# Nanobody design against a Rhodospirillales surface antigen

Target, a putative Rickettsia 17 kDa surface antigen from Rhodospirillales (possibly one domain of it): MDAADNAGLQGALRQVAAKPVDEVVGWANPDSGKRGAVKILRDGYDSDNRPCREFHSVVILDKLYQHATGFLCRQPDGAWEVADLREFPLFRRPD

Starting nanobody (VHH): EVQLLESGGGLVQPGGSLRLSCAASGRSFSLFTLAWFRQAPGKERELVSEIDVFGSTDYADSVKGRFTISRDNSKNTLYLQMNSLKPEDTAVYYCNAEDIFSINGLEYWGQGTLVTVSS

A model of the two together, with the target as the first chain:
Amino acid sequence: MDAADNAGLQGALRQVAAKPVDEVVGWANPDSGKRGAVKILRDGYDSDNRPCREFHSVVILDKLYQHATGFLCRQPDGAWEVADLREFPLFRRPD
Amino acid sequence: EVQLLESGGGLVQPGGSLRLSCAASGRSFSLFTLAWFRQAPGKERELVSEIDVFGSTDYADSVKGRFTISRDNSKNTLYLQMNSLKPEDTAVYYCNAEDIFSINGLEYWGQGTLVTVSS
């Protein structure tokens, strides 16, 4: 992931934090050829009672898919921060 | 669960046109990469065209400039406009939908619609 890829993903995460469960937010980087999508899976709280939203992220480059899940947790300053990111093995879709 | 149903196949003369449709039931198409495949007698199934969730398209070299894939997420329908048809385009055409959020690459197939290009 280059800096523009990361900026696209971070922008999509900020948008999706305000979306209903299962509503998709996408991003793309034409220079790298990467694109991705994120959606919220469920709402809950962490061990400090901070509001958290579990998300599913996929990053796509051609036939390569990188899935991840994690949590967006509300911080005291009002920002959402990513926690507990779990990346799945890289998946190559057949040609 | 998603069920896919193709329509629009038939017999057409060389140089003619057909429009294939694939209607989905169950889940919204908005989460799927959609594709048309075809299989001619005695040949392996081949990718004809695909369109991703963002509308970006790709085509097999043999159909570029003649076929146009499109999707209408509000109608849960995938289309293939086929122009300048050739006998080599004769095949059963299949609709394919792949869930981009499935870690295992879950995909669904229609039953196919026959296209015959012959004089």

The site spans several target strands and adjoining loops. Target Lys63, Arg93 and Arg35 form salt bridges with acidic binder residues, while target Val24, Val58, Tyr65 and Phe88 offer surface for hydrophobic packing. Numbering runs sequentially along each chain, without an antibody scheme.

All structures and binding effects here are computed, not measured, and may be mistaken. Each round modifies the working design, the best so far, and is compared with it.

## Round 1: F54Q/F101M

Given F54Q/F101M, the model expects diminished binding. Binder Phe54 in CDR2 lies against target Arg35, and Phe101 in CDR3 covers target Val24, Ala37, Val38, Lys39, His56 and Val58. Both rings go at once and the variant has no reliable pose, so neither replacement can be singled out.

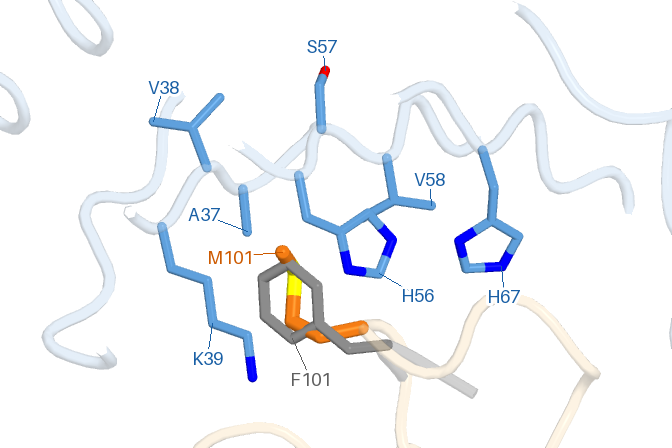
F101M near target Ala37, Lys39, His56 and Val58, with the old side chain gray, the new one orange and target residues blue. These views use one predicted model apiece and draw its polar contacts as dashes; the text counts only contacts that most of the models share.

## Round 2: I100L/G105S

The complex with I100L/G105S is likely looser than with the starting design. In CDR3, Ile100 rests on target Tyr65 and Gly105 grazes target Phe91. Leucine shifts a branch point and serine restricts a flexible backbone. Either might disturb the loop, but the modelled placement is too uncertain to tell.

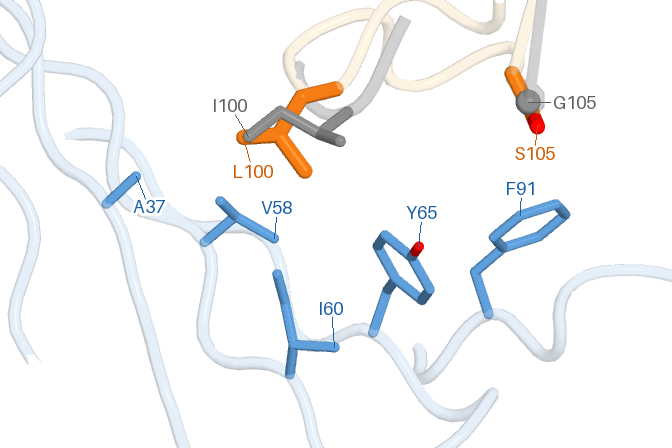
I100L/G105S with target Val58, Ile60, Tyr65 and Phe91.

## Round 3: L31F/E98S/F101Y

Here the replacements are L31F/E98S/F101Y, and predicted binding is diminished. Serine cannot keep the salt bridge from binder Glu98 to target Arg93. Position 31 in CDR1 grows bulkier beside target Val24, and position 101 gains a hydroxyl. No dependable structure separates these effects, and the starting design stays.

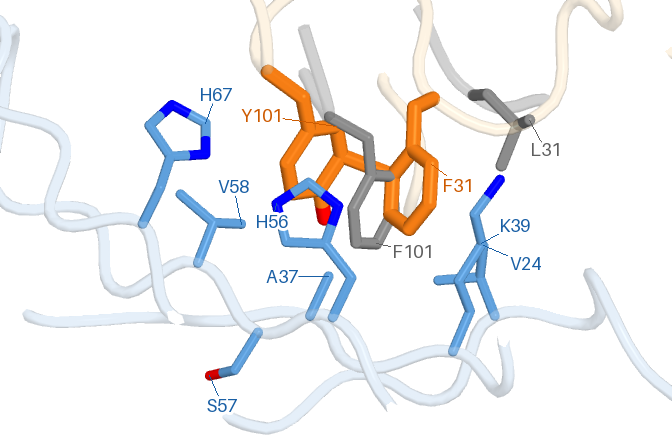
L31F and F101Y with target Val24, Lys39, His56 and Val58.

## Round 4: S56D/E98Y/I103L

The S56D/E98Y/I103L variant is predicted to bind far better. In CDR2, Ser56 only brushes target Arg35, whereas Asp56 forms a salt bridge with it. Tyr98 gives up the glutamate's bridge to target Arg93 but packs against both that arginine and target Tyr65. Leu103 keeps the isoleucine's contacts with target His67 and Phe88, and the backbone of binder Ser102 gains a hydrogen bond to His67.

Charge pairing and broader packing may both contribute. All three replacements enter the working design.

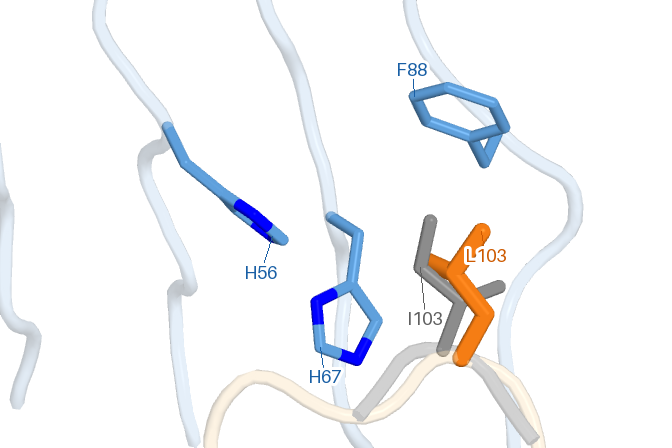
I103L with target His56, His67 and Phe88.

## Round 5: Y98L/L103A

Carrying Y98L/L103A, the binder forms a weaker modelled interaction than the working design does. Leu98 still meets target Tyr65 and Arg93 and adds Phe91, while Ala103 still meets target His67 and Phe88. Binder Thr33 and Glu50 gain polar contacts with target Tyr65 and Lys63, respectively.

The smaller side chains may fill the interface less well. Binder Asp58 also comes close to target Asp62, a possible repulsion.

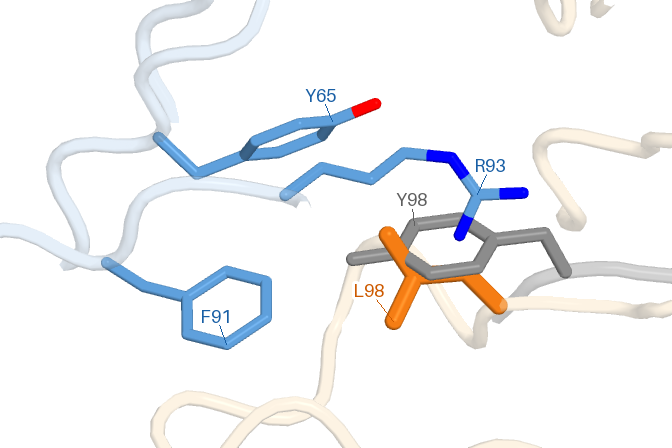
Y98L with target Tyr65, Phe91 and Arg93.

## Round 6: F101N/S102K/N104H

Adding F101N/S102K/N104H should make binding much weaker. Asparagine puts a small polar group where Phe101 covers a partly hydrophobic patch, a plausible cost. Lysine also replaces Ser102, whose backbone bonds to target His67, and histidine replaces Asn104 at the edge of target Phe91. The model cannot place this variant with confidence.

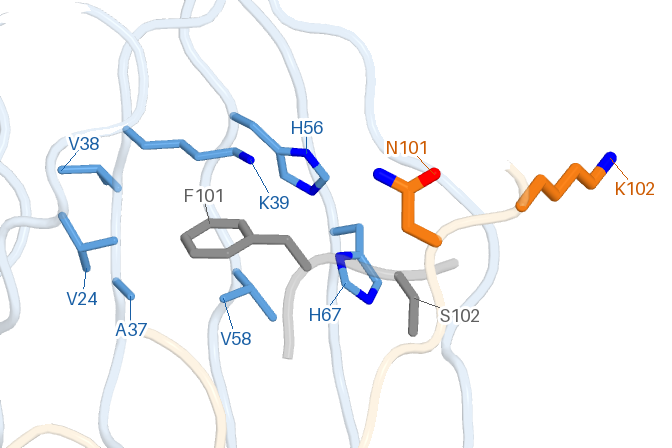
F101N/S102K laid onto the earlier design's pose, with target Lys39, His56, Val58 and His67.

## Round 7: D52S/Y98E

With D52S/Y98E, the model expects sharply diminished binding. Asp52 in CDR2 forms a salt bridge with target Arg35, while Ser52 makes no lasting contact. Glu98 restores the bridge to target Arg93 but loses the packing on target Tyr65. Binder Ser102 loses its hydrogen bond, and Phe54 trades target Gly26 for Ile60. The recovered charge pair apparently cannot offset the combined losses.

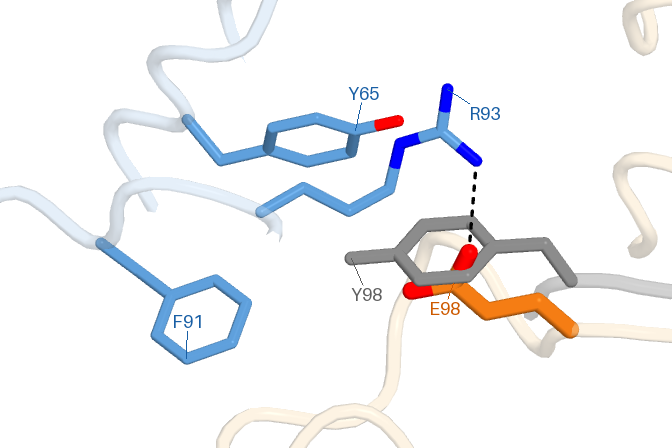
Y98E with target Tyr65, Phe91 and Arg93.

## Round 8: D56G/F101S/N104S

The complex bearing D56G/F101S/N104S is likely far looser than with the working design. Glycine removes the Asp56 charge that pairs with target Arg35, and Ser101 offers little nonpolar surface. These look costlier than trimming the peripheral Asn104, though no trustworthy pose supports that reading.

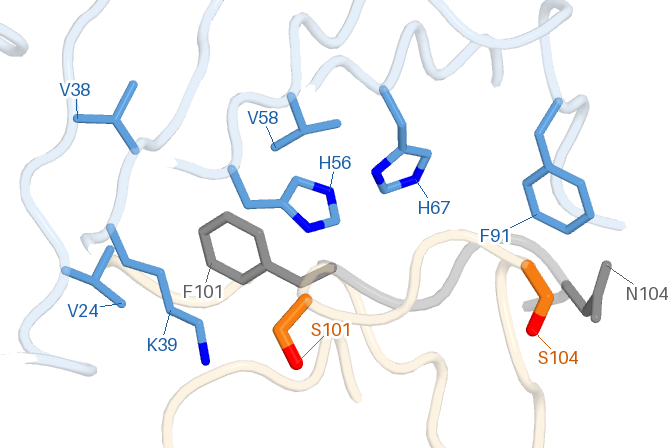
F101S/N104S with target Lys39, His56, Val58 and Phe91.

## Round 9: L31F/E50M/I100L

This round examines L31F/E50M/I100L, which reduces predicted binding. Phe31 keeps the contact with target Val24, and Leu100 reaches target Val58 and Ile60 as well as Tyr65. In CDR2, however, Met50 drops the glutamate's salt bridge to target Arg93 and finds no steady partner. The lost charge is a plausible cause, although L31F and I100L each appear in an earlier setback too.

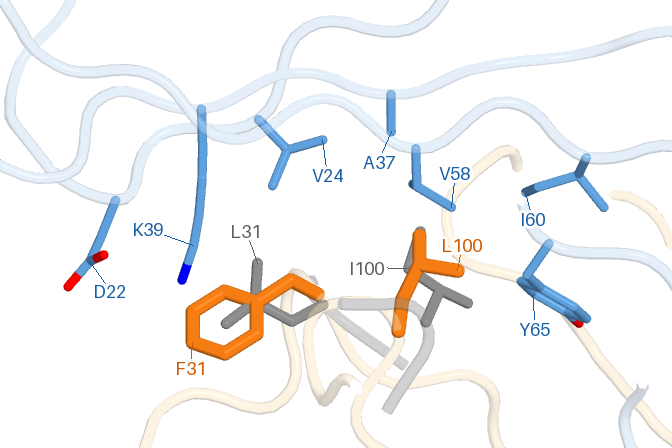
L31F and I100L with target Val24, Val58, Ile60 and Tyr65.

## Round 10: L103V

The L103V variant is predicted to bind about the same. Valine is one carbon smaller but still sits against target His67 and Phe88, suggesting some latitude in size here. The working design keeps Leu103.

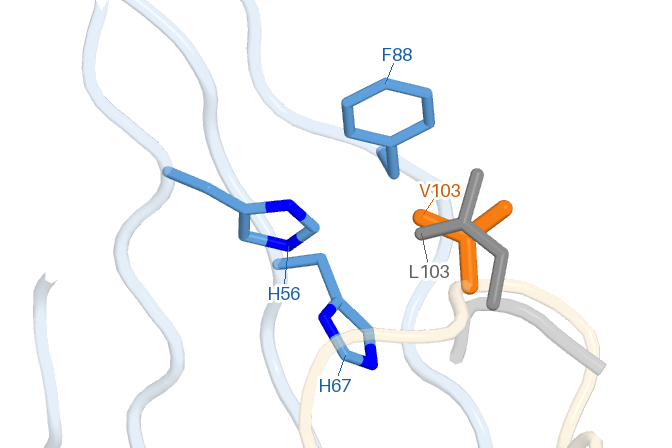
L103V with target His56, His67 and Phe88.

## Round 11: F101M

Carrying F101M, the binder forms a stronger modelled interaction, and the replacement is kept. Met101 retains target Ala37, Val38, Lys39 and His56 but leaves Val24 and Val58. Binder Thr33 gains a hydrogen bond to target Tyr65, and framework residues Phe37 and Leu47 now meet target Pro94 and Asp95, respectively. Binder Ser102 and Leu103 lose their bond and packing with target His67, and Phe54 leaves target Gly26.

A flexible hydrophobic chain may let the whole nanobody settle differently. This casts suspicion on F54Q in round 1, although the background differs.

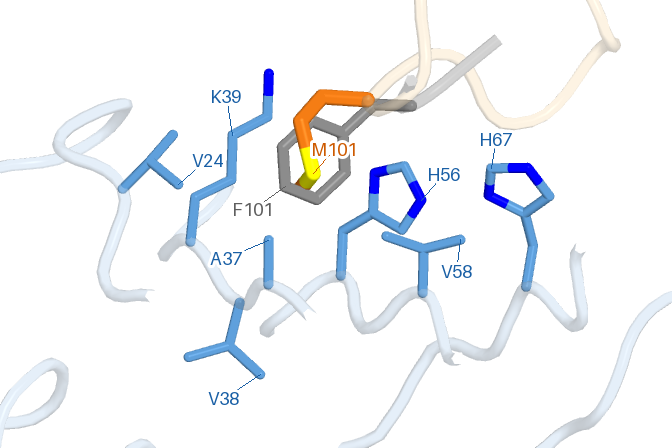
F101M with target Ala37, Val38, Lys39 and His56.

## Round 12: F54E/S102A

Adding F54E/S102A should weaken binding greatly. Phe54 lies against target Arg35 and Ile60, while Ser102 only skims target His56 and His67. Glutamate could pair with the arginine but suits the isoleucine poorly, so losing the ring may be the larger cost. The variant's position remains unresolved.

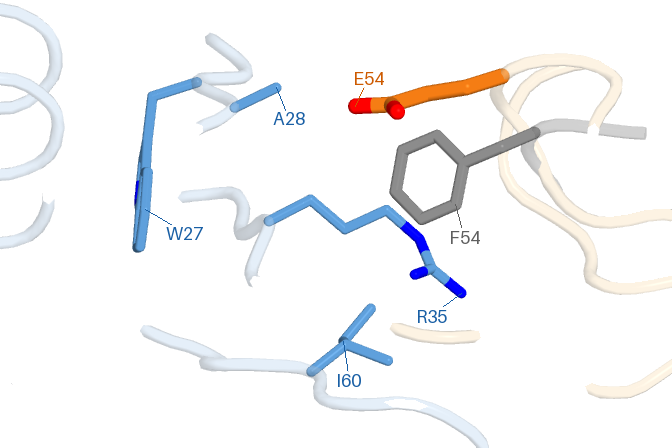
F54E with target Trp27, Ala28, Arg35 and Ile60.

## Round 13: T33Y/M101L

Given T33Y/M101L, the model expects much poorer binding. In CDR1, a large ring replaces Thr33, which hydrogen-bonds to target Tyr65. At position 101, leucine stays hydrophobic but is branched and less adaptable than methionine. Either could spoil the fit, and no convincing pose distinguishes them.

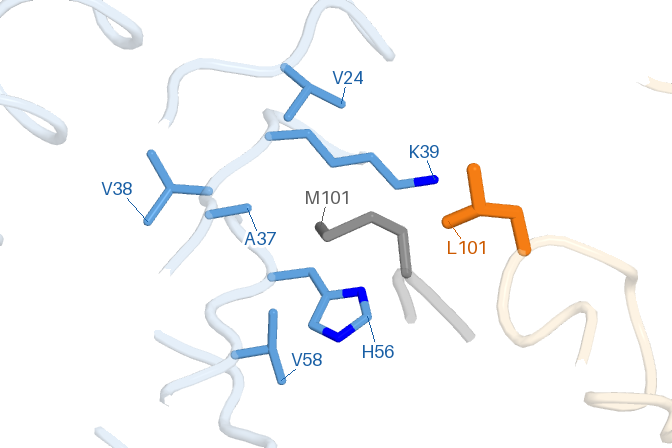
M101L laid onto the earlier design's pose, with target Ala37, Val38, Lys39 and His56.

## Round 14: L31M/F54W

The complex with L31M/F54W is likely tighter, and both replacements join the working design. Met31 keeps the contact with target Val24. Trp54 retains target Arg35 and Ile60 and extends to Gly36, while binder Thr33 gains packing on target Arg93. The broad indole plausibly covers the strand better, but its effect is not separated from that of Met31.

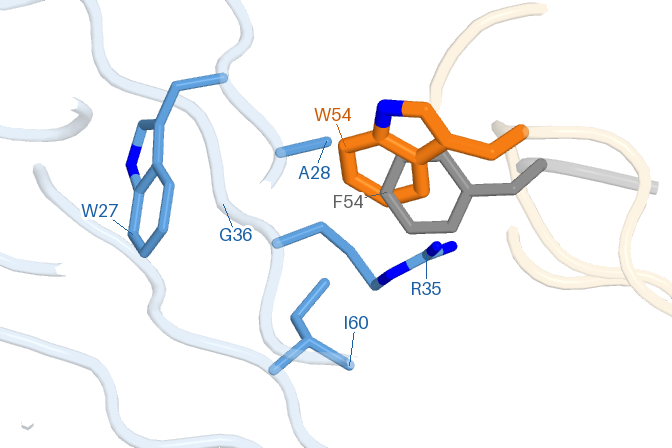
F54W with target Arg35, Gly36 and Ile60.

## Round 15: D52G/Y98N

Here D52G/Y98N is examined, and predicted binding falls steeply. Glycine removes the Asp52 salt bridge to target Arg35. Tyr98 by now packs against target Tyr65, Phe91 and Arg93 and hydrogen-bonds to His67, a reach asparagine is unlikely to match. The model finds no reliable arrangement. As in round 7, positions 52 and 98 change together, so their shares are unknown.

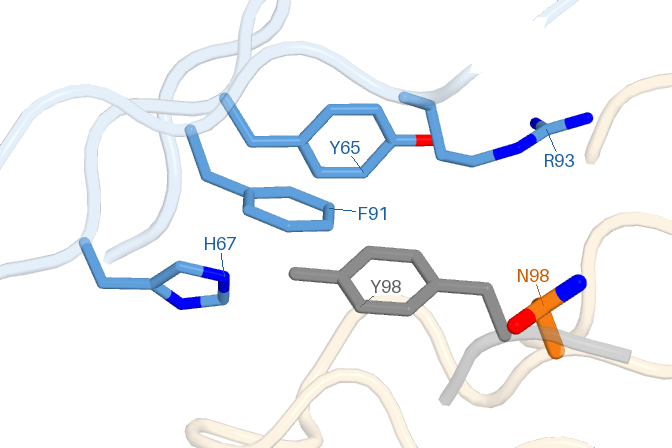
Y98N with target Tyr65, His67, Phe91 and Arg93.

## Round 16: L103V/E107R

The L103V/E107R variant is predicted to bind far worse. Glu107 in CDR3 forms a salt bridge with target Arg93, whereas Arg107 carries the same charge as that partner and merely grazes target Pro94. Val103 keeps target Phe88 but exchanges His56 and Thr69 for His67. Binder Thr33 loses its contacts with target Tyr65 and Arg93, and Phe37 leaves Pro94.

Since L103V alone is neutral in round 10, the charge reversal is the likelier cause, though Leu103 has changed partners since then.

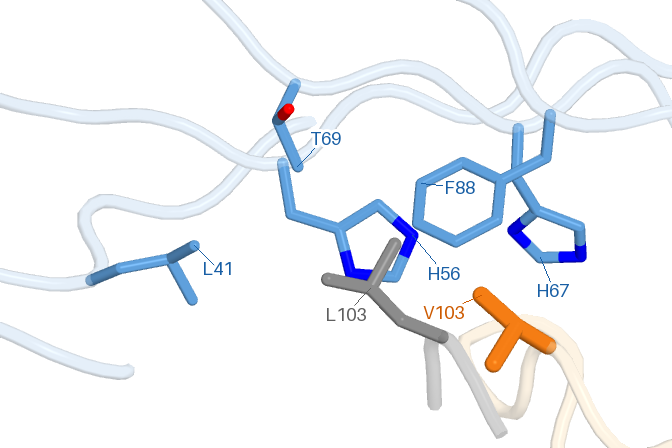
L103V with target His56, His67, Thr69 and Phe88.

## What the target wants from a binder

The best design comes from round 14 and carries L31M/F54W/S56D/E98Y/F101M/I103L. Its interface is modelled with confidence, and its predicted binding is far better than at the start.

Final sequence: EVQLLESGGGLVQPGGSLRLSCAASGRSFSMFTLAWFRQAPGKERELVSEIDVWGDTDYADSVKGRFTISRDNSKNTLYLQMNSLKPEDTAVYYCNAYDIMSLNGLEYWGQGTLVTVSS

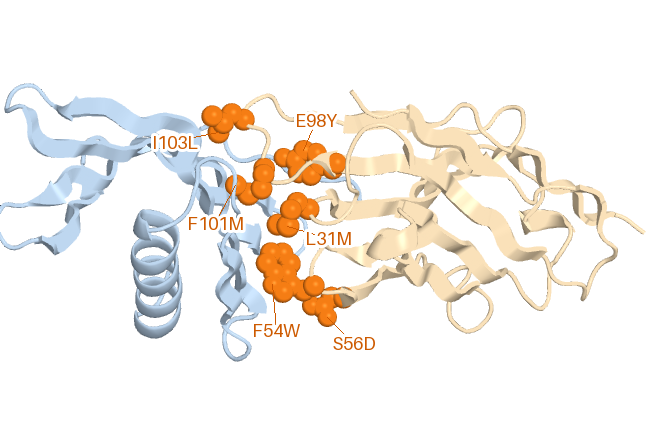
The final complex, with the target pale blue, the binder pale orange and side chains that differ from the start as orange spheres.

The predictions favor acidic residues facing the target's positive charges. Binder Asp52 and Asp56 pair with target Arg35, Glu50 and Asp58 with Lys63, and Glu50 and Glu107 with Arg93.

They also favor aromatic rings where an arginine borders nonpolar surface: binder Trp54 against target Arg35 and Ile60, and Tyr98 against Arg93, Tyr65 and Phe91. At binder position 101, flexible methionine is preferred to phenylalanine along target Ala37 to Lys39, where its backbone also hydrogen-bonds to Lys39. Position 103 suits a medium aliphatic side chain against target Phe88. Binder Met31 on target Val24, and Ile100 and the small polar Thr33 at Tyr65, add support.

The predictions argue against removing or reversing the paired acids, losing the rings at 54 and 98, enlarging Thr33, or placing small polar residues at 101. These cautions come from combined replacements, so each is an inference.